A lone histidine, set in a strand beside a phenylalanine-bearing stretch of chain and an acidic loop, marked the site where a nanobody met its target, a bacterial FHA domain-containing protein.

Target sequence: MWTLVVRKSPSLRAGAAFSFSTGAHALAGRAPETDIHLDDTFVSSKHALFEATPAGLQVEDLRSTNGTQVNGADISGARVLLPGDRVEIGDTVFEVEVR

Starting nanobody: EVQLQASGGGLVQAGGSLRLSCAASGSSGDVISVAWYRQSPGKERELVAKSNLFRPLPADSVKGRFTISNDAAKNTVDLQMNSLKPEDTAVYYCNAKFKDPDEDEPMFLFVWGQGTQVTVSS

All structures and binding changes described here came from a computational model, and none was seen in an experiment. Residues are numbered sequentially along each chain, without an antibody numbering scheme.

In the starting model, the binder's CDR3 ran along target residues Ala17 to Ser21, backbone to backbone, like an extra strand. The target's histidine, His25, met framework and CDR3 side chains, while its Glu33 and Asp35 met CDR2. Each step edited the best binder so far, called the parent sequence.

## Step 1: Phe110Arg

Phe110, in CDR3, nestled among the target's Phe18, Phe20, Ala26, Asp35 and Ile36, with backbone hydrogen bonds to Ser19 and Ser21. Grafting Phe110Arg onto the parent sequence loosened its predicted grip, and the edit was dropped. The variant could not be placed reliably on the target. A charged, flexible side chain probably suited this largely nonpolar pocket poorly, even with Asp35 nearby.

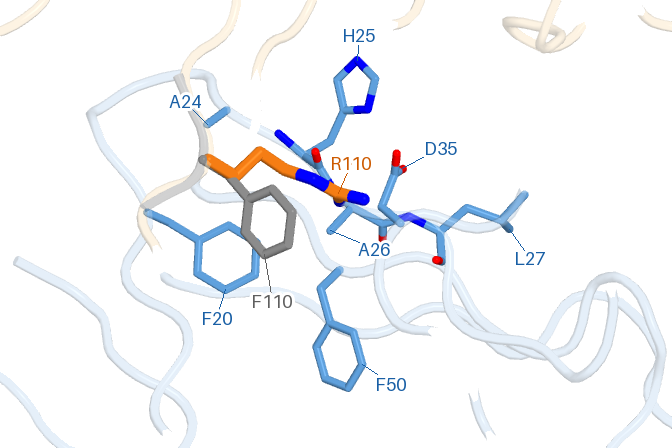
Phe110Arg laid onto the parent's pose near target Phe20, Ala26 and Asp35, with the old side chain gray, the new one orange and target residues blue. These views use one predicted model apiece and draw its polar contacts as dashes; the text goes by what most predictions agree on, which may be fewer bonds.

## Step 2: Arg55Tyr, Pro106Glu and Phe108Tyr

Arg55, in CDR2, had no lasting target contact. In CDR3, Pro106 touched the target's Arg13 and Ala16 and paired with the Ala17 backbone, while Phe108 lay against Phe18 and paired with Ala17 and Ser19. The variant's modelled grip tightened, and it became the parent sequence.

Tyr55 stayed unengaged, Glu106 kept Ala16 and Ala17 but let go of Arg13, and Tyr108 preserved its predecessor's contacts. Glutamate may have suited the extended strand better than proline, but no edit could be credited alone.

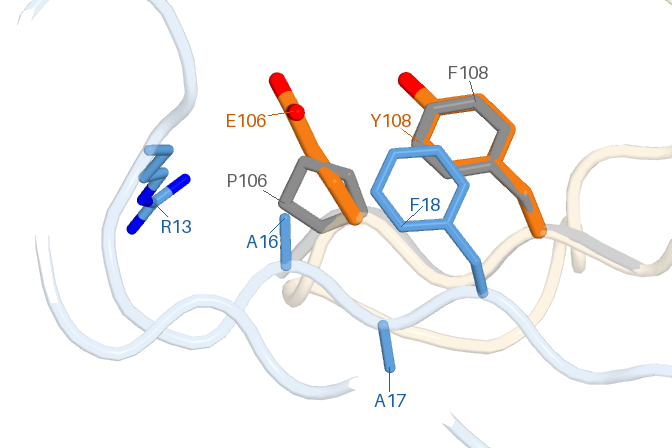
Pro106Glu and Phe108Tyr beside target Arg13, Ala16, Ala17 and Phe18.

## Step 3: Lys97Asn

Lys97, in CDR3, hydrogen-bonded to the backbone of the target's Asp35. Lys97Asn left the binder's computed hold looser than that of the parent sequence, and was discarded. No dependable pose emerged. Asparagine was probably too short to reach that backbone, and it also removed a positive charge beside an acidic loop.

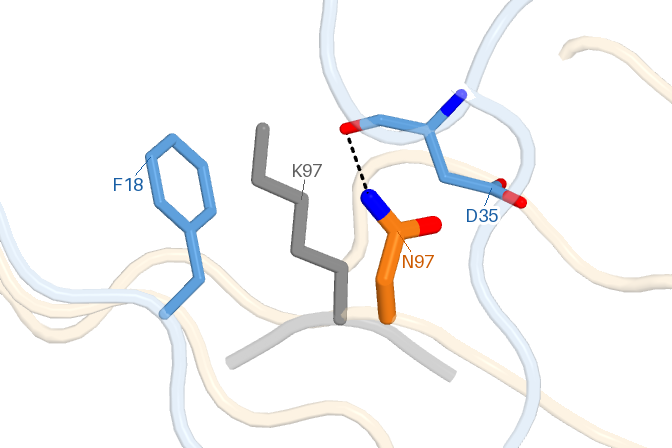
Lys97Asn with target Phe18 and Asp35.

## Step 4: Ala35Pro

The binder's Ala35, in CDR1, only grazed the target's Asp35. With Ala35Pro, predicted affinity seemed lower than for the parent sequence, so alanine stayed. Proline grazed the same residue, but the binder's Asn95 no longer rested on the target's His25. Proline lacks a backbone hydrogen to donate and may have disturbed the nanobody's own sheet.

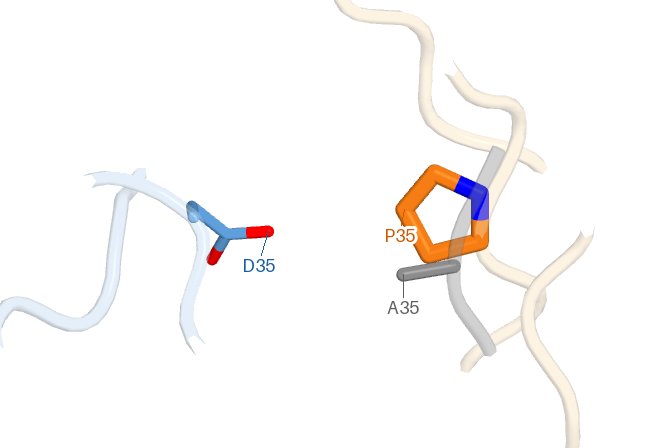
Ala35Pro next to target Asp35.

## Step 5: Asn52Lys, Lys97Asn and Leu109Val

Asn52, in CDR2, had no regular target partner. Lys97 bonded to the target's Asp35 backbone, and Leu109, in CDR3, lay against Met1, Ser19 and Phe20. Grafting these edits onto the parent sequence greatly loosened its modelled grip, and none was kept. The complex had no trustworthy arrangement. Lys97Asn alone had cost less, so the added lysine or the shorter valine probably compounded the loss.

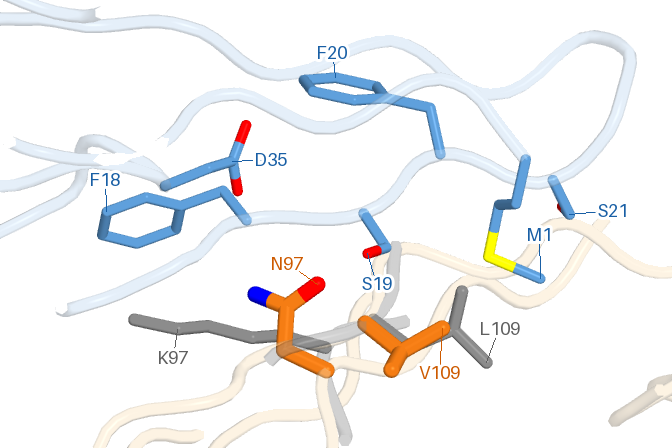
Leu109Val and Lys97Asn with target Met1, Ser19, Phe20 and Asp35.

## Step 6: Phe110Tyr

This edit added a hydroxyl to the binder ring enclosed by the target's Phe18, Phe20, Ala26, Asp35 and Ile36. The predicted grip of the Phe110Tyr variant loosened sharply, and phenylalanine remained. The model found no convincing pose. The pocket seemingly offered little room or no good partner for a polar tip, consistent with the result for arginine.

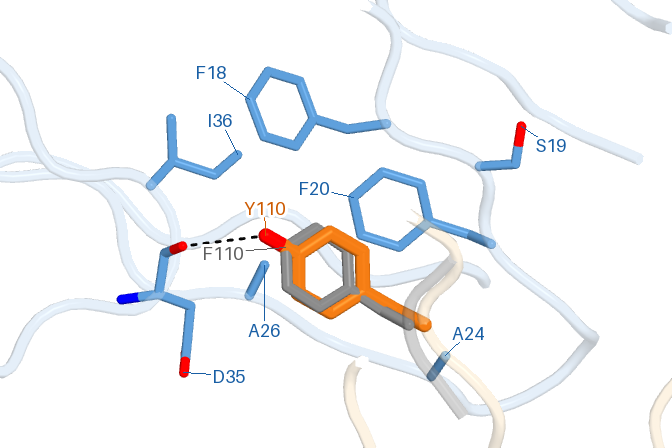
Phe110Tyr among target Phe18, Phe20, Ala26, Asp35 and Ile36.

## Step 7: Met107Ile

Met107, in CDR3, brushed the target's Ala17 and Arg99. Met107Ile left the computed hold tighter than that of the parent sequence, and was carried forward. Isoleucine brushed only Ala17, so new contacts did not explain the gain. Side chains branched at the beta carbon favor strands, and this one may have steadied the paired segment.

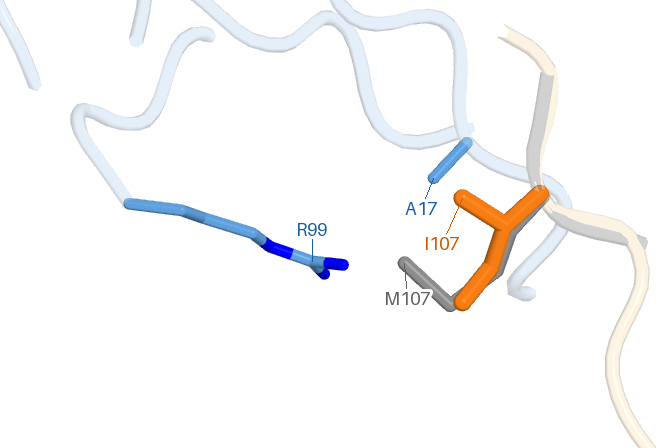
Met107Ile near target Ala17 and Arg99.

## Step 8: Asn52Leu

Asn52, in CDR2, still made no persistent target contact. The Asn52Leu variant's predicted affinity appeared about the same as that of the parent sequence, which was retained. Leucine found no partner either, so trading a polar side chain for a greasy one here probably mattered little to the interface.

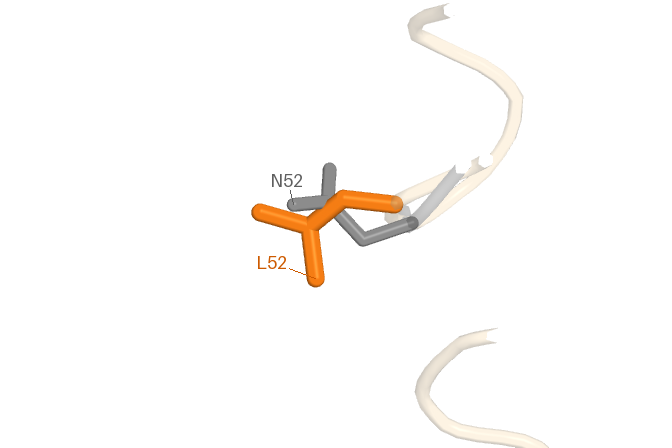
Asn52Leu, with no target residue close enough to be drawn.

## Step 9: Tyr108Ile

The binder's Tyr108 rested on the target's Phe18 and paired with the backbone of Ala17 and Ser19. Grafting Tyr108Ile onto the parent sequence loosened its expected grip severely, and tyrosine stayed. The variant lacked a reliable pose. Both phenylalanine and tyrosine had fitted here, suggesting that Phe18 needed a flat aromatic partner, which isoleucine's liking for strands could not replace.

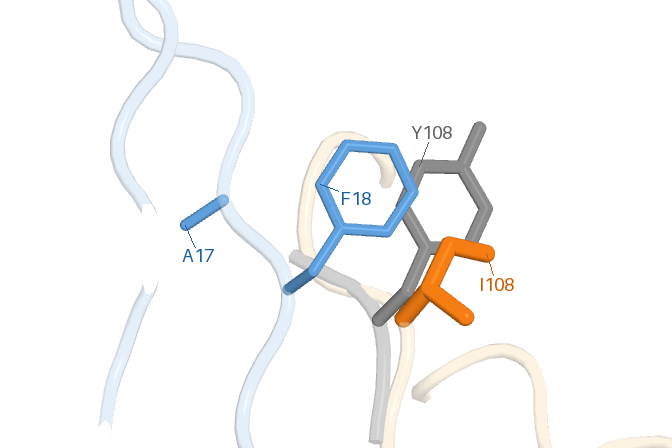
Tyr108Ile beside target Ala17 and Phe18.

## Step 10: Glu105Met, Glu106Pro and Leu109Glu

In CDR3, Glu105 skimmed the target's Arg13, Glu106 touched Arg13 and Ala16 while pairing with Ala17, and Leu109 lay on Met1 and Ser19. The variant's modelled grip loosened greatly, and the edits were abandoned. Its position on the target was uncertain. Plausibly, losing negative charge near Arg13 and adding it beside the nonpolar Met1 both hurt, though the effects could not be separated.

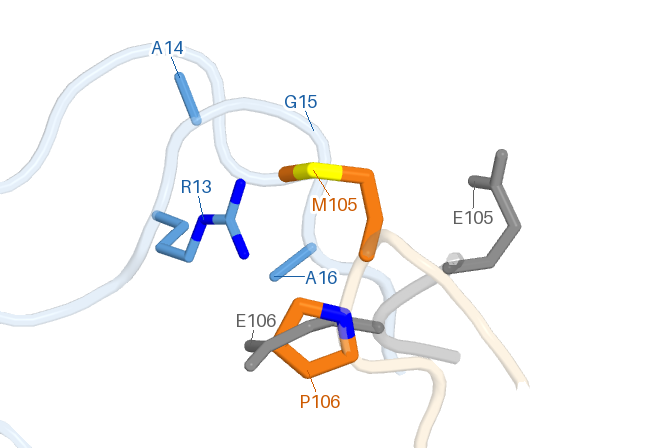
Glu106Pro and Glu105Met near target Arg13 and Ala16.

## Step 11: Lys97Arg, Glu105Thr and Phe110Ile

The binder's Lys97 bonded to the target's Asp35 backbone, Glu105 skimmed Arg13, and Phe110 filled the pocket by Phe18 and Phe20. These edits left the predicted hold far looser than that of the parent sequence, and were dropped. No credible pose was found. Isoleucine may have underfilled the pocket, but the other edits could also have contributed.

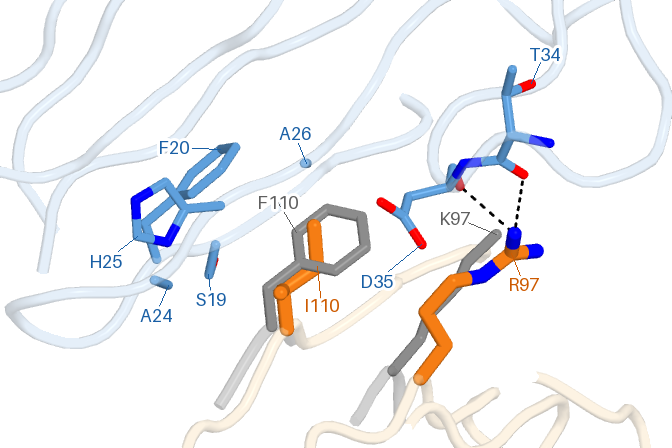
Phe110Ile and Lys97Arg with target Phe20, Ala26 and Asp35.

## Step 12: Asn95Tyr

Asn95, at the base of CDR3, touched the target's His25 and hydrogen-bonded to its backbone. The Asn95Tyr variant's computed affinity seemed higher than that of the parent sequence, which it replaced.

Tyrosine kept both interactions and also reached Ala24, probably because its broad ring covered more of this strand. The binder's Trp112 gained a bond to the target's Gly23 backbone, while binder Arg45 lost its salt bridge to Glu51 and binder Glu106 slipped off Arg13.

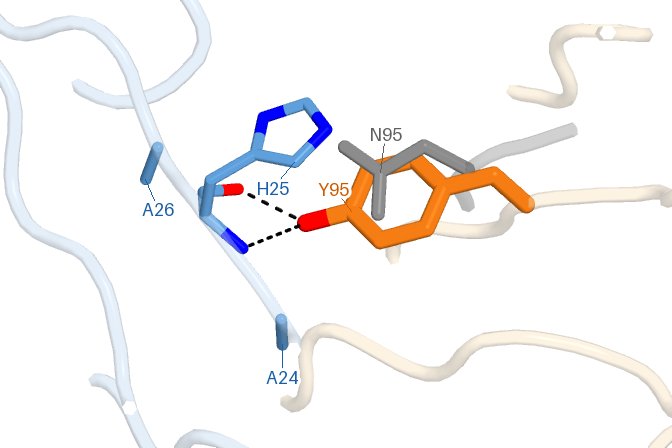
Asn95Tyr against target Ala24, His25 and Ala26.

## Step 13: Glu106Pro, Ile107Ser and Phe110Leu

The binder's Glu106 met the target's Ala16 and Ala17, Ile107 grazed Ala17, Ser19 and Arg99, and Phe110 occupied its pocket. Grafting these edits onto the parent sequence greatly loosened its predicted grip, and none survived.

Pro106 added contact with Arg13, Ser107 grazed only Ala17, and the binder's Leu57 touched Glu33. Leu110 kept the backbone bonds and Phe20 but lost Phe18, Ala26, Asp35 and Ile36. The partly emptied pocket was a likely cause, although not an isolated one.

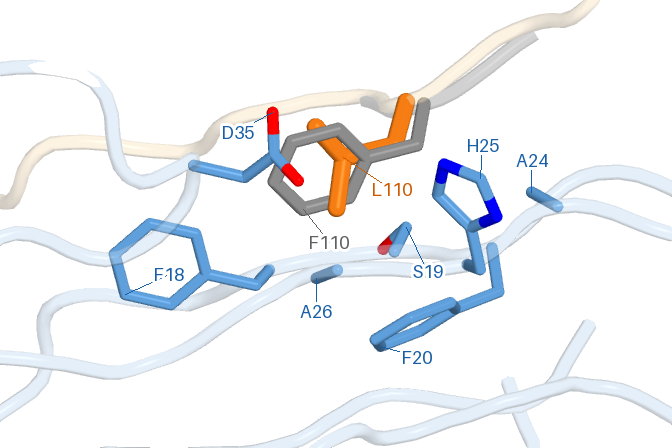
Phe110Leu with target Phe18, Phe20, Ala26 and Asp35.

## Step 14: Phe54Asp and Asp100Tyr

Phe54, in CDR2, leaned on the target's Glu33, while Asp100, in CDR3, had no stable target contact. The variant's modelled grip tightened, and both edits entered the parent sequence. Neither new side chain engaged the target consistently, though the binder's Val111 now touched Ser21. The contacts did little to explain the gain or assign it to either edit.

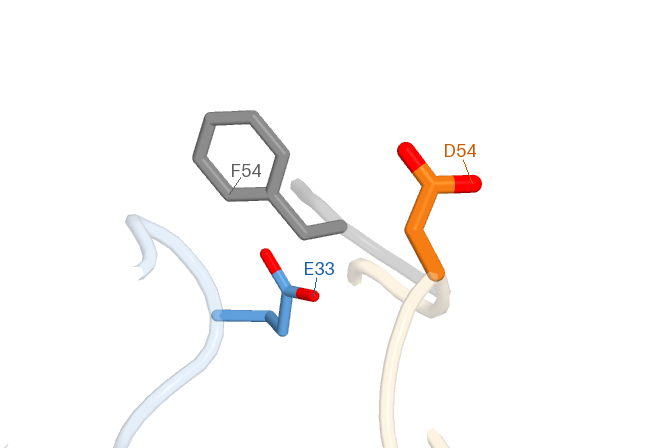
Phe54Asp near target Glu33, with the old binder laid onto the new pose.

## Step 15: Ile107Leu

The binder's Ile107 made only glancing contact with the target's Ala17. Ile107Leu left the computed hold about as it was, and isoleucine was retained. Leucine brushed Ala17 and Arg99. Since leucine is not beta-branched, that feature could not fully explain the earlier gain over methionine; a compact aliphatic side chain may have been enough.

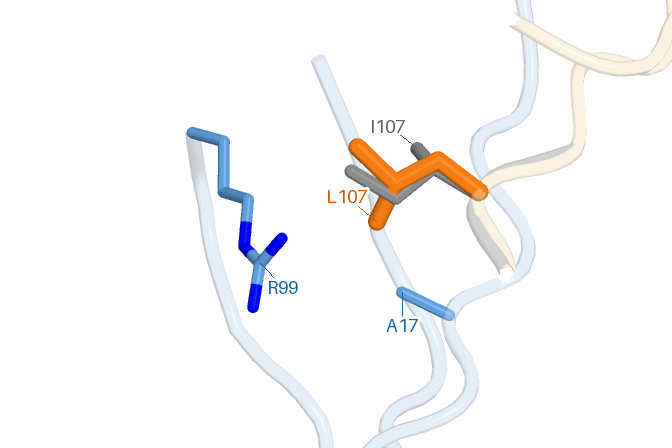
Ile107Leu near target Ala17 and Arg99.

## Step 16: Tyr55Phe and Ile107Phe

The binder's Tyr55 had no lasting target contact, and Ile107 just grazed the target's Ala17. The variant's predicted affinity seemed lower than that of the parent sequence, and it was set aside. Phe55 stayed unengaged, while Phe107 pressed more fully on Ala17. Closer contact thus did not guarantee a gain; either the added bulk or the lost hydroxyl might have been responsible.

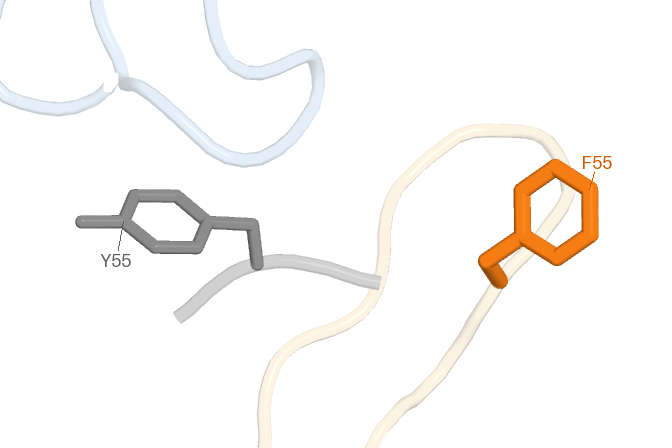
Tyr55Phe, with the old binder laid onto the new pose and no target residue close enough to be drawn.

## Step 17: Ile32Val, Pro58Tyr and Pro101Leu

Ile32 in CDR1, Pro58 in CDR2 and Pro101 in CDR3 all lacked regular target contacts. Grafting these edits onto the parent sequence loosened its modelled grip, and they were discarded. The replacements found no partners either. Elsewhere, binder Tyr37 met the target's His25 and binder Glu105 formed a salt bridge with Arg99, while Val111 left Ser21. Removing the prolines may have made the loops floppier, but the contacts gave no clear explanation.

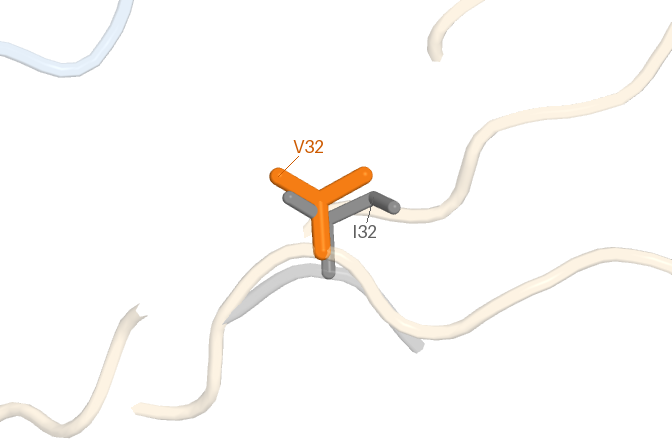
Ile32Val, with no target residue close enough to be drawn.

## What the target favored

The best design came from step 14 and carried Phe54Asp, Arg55Tyr, Asn95Tyr, Asp100Tyr, Pro106Glu, Met107Ile and Phe108Tyr. It was predicted to bind far better than the starting nanobody, with a confidently modelled interface.

Final sequence: EVQLQASGGGLVQAGGSLRLSCAASGSSGDVISVAWYRQSPGKERELVAKSNLDYPLPADSVKGRFTISNDAAKNTVDLQMNSLKPEDTAVYYCYAKFKYPDEDEEIYLFVWGQGTQVTVSS

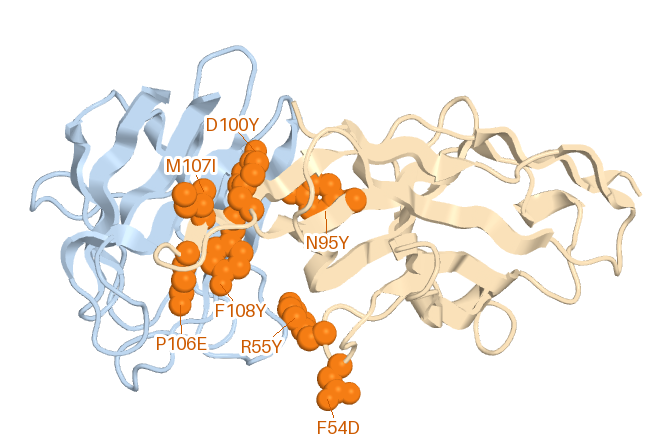
The final complex, with the target pale blue, the binder pale orange and side chains that differ from the start as orange spheres.

The predictions favored a CDR3 that paired its backbone with target Ala17, Ser19 and Ser21 through binder positions 106, 108 and 110. Along that strand, they preferred phenylalanine at 110 in the pocket by Phe18 and Phe20, an aromatic ring at 108 against Phe18, and isoleucine or leucine at 107. Leu109 on the target's Met1 and Glu106 by Arg13 were retained, though neither was tested alone.

Around the strand, the models favored binder Tyr95 over the target's Ala24 and His25, with Trp112 alongside. They also kept the long, positive Lys97 and Lys50 bonded to the acidic loop around target Asp35.

The predictions argued against polar or smaller side chains at binder position 110, losing the ring at 108, shortening Lys97 and placing proline at 35. Removing the prolines at 58 and 101 also warranted caution, though that evidence came from a combined edit.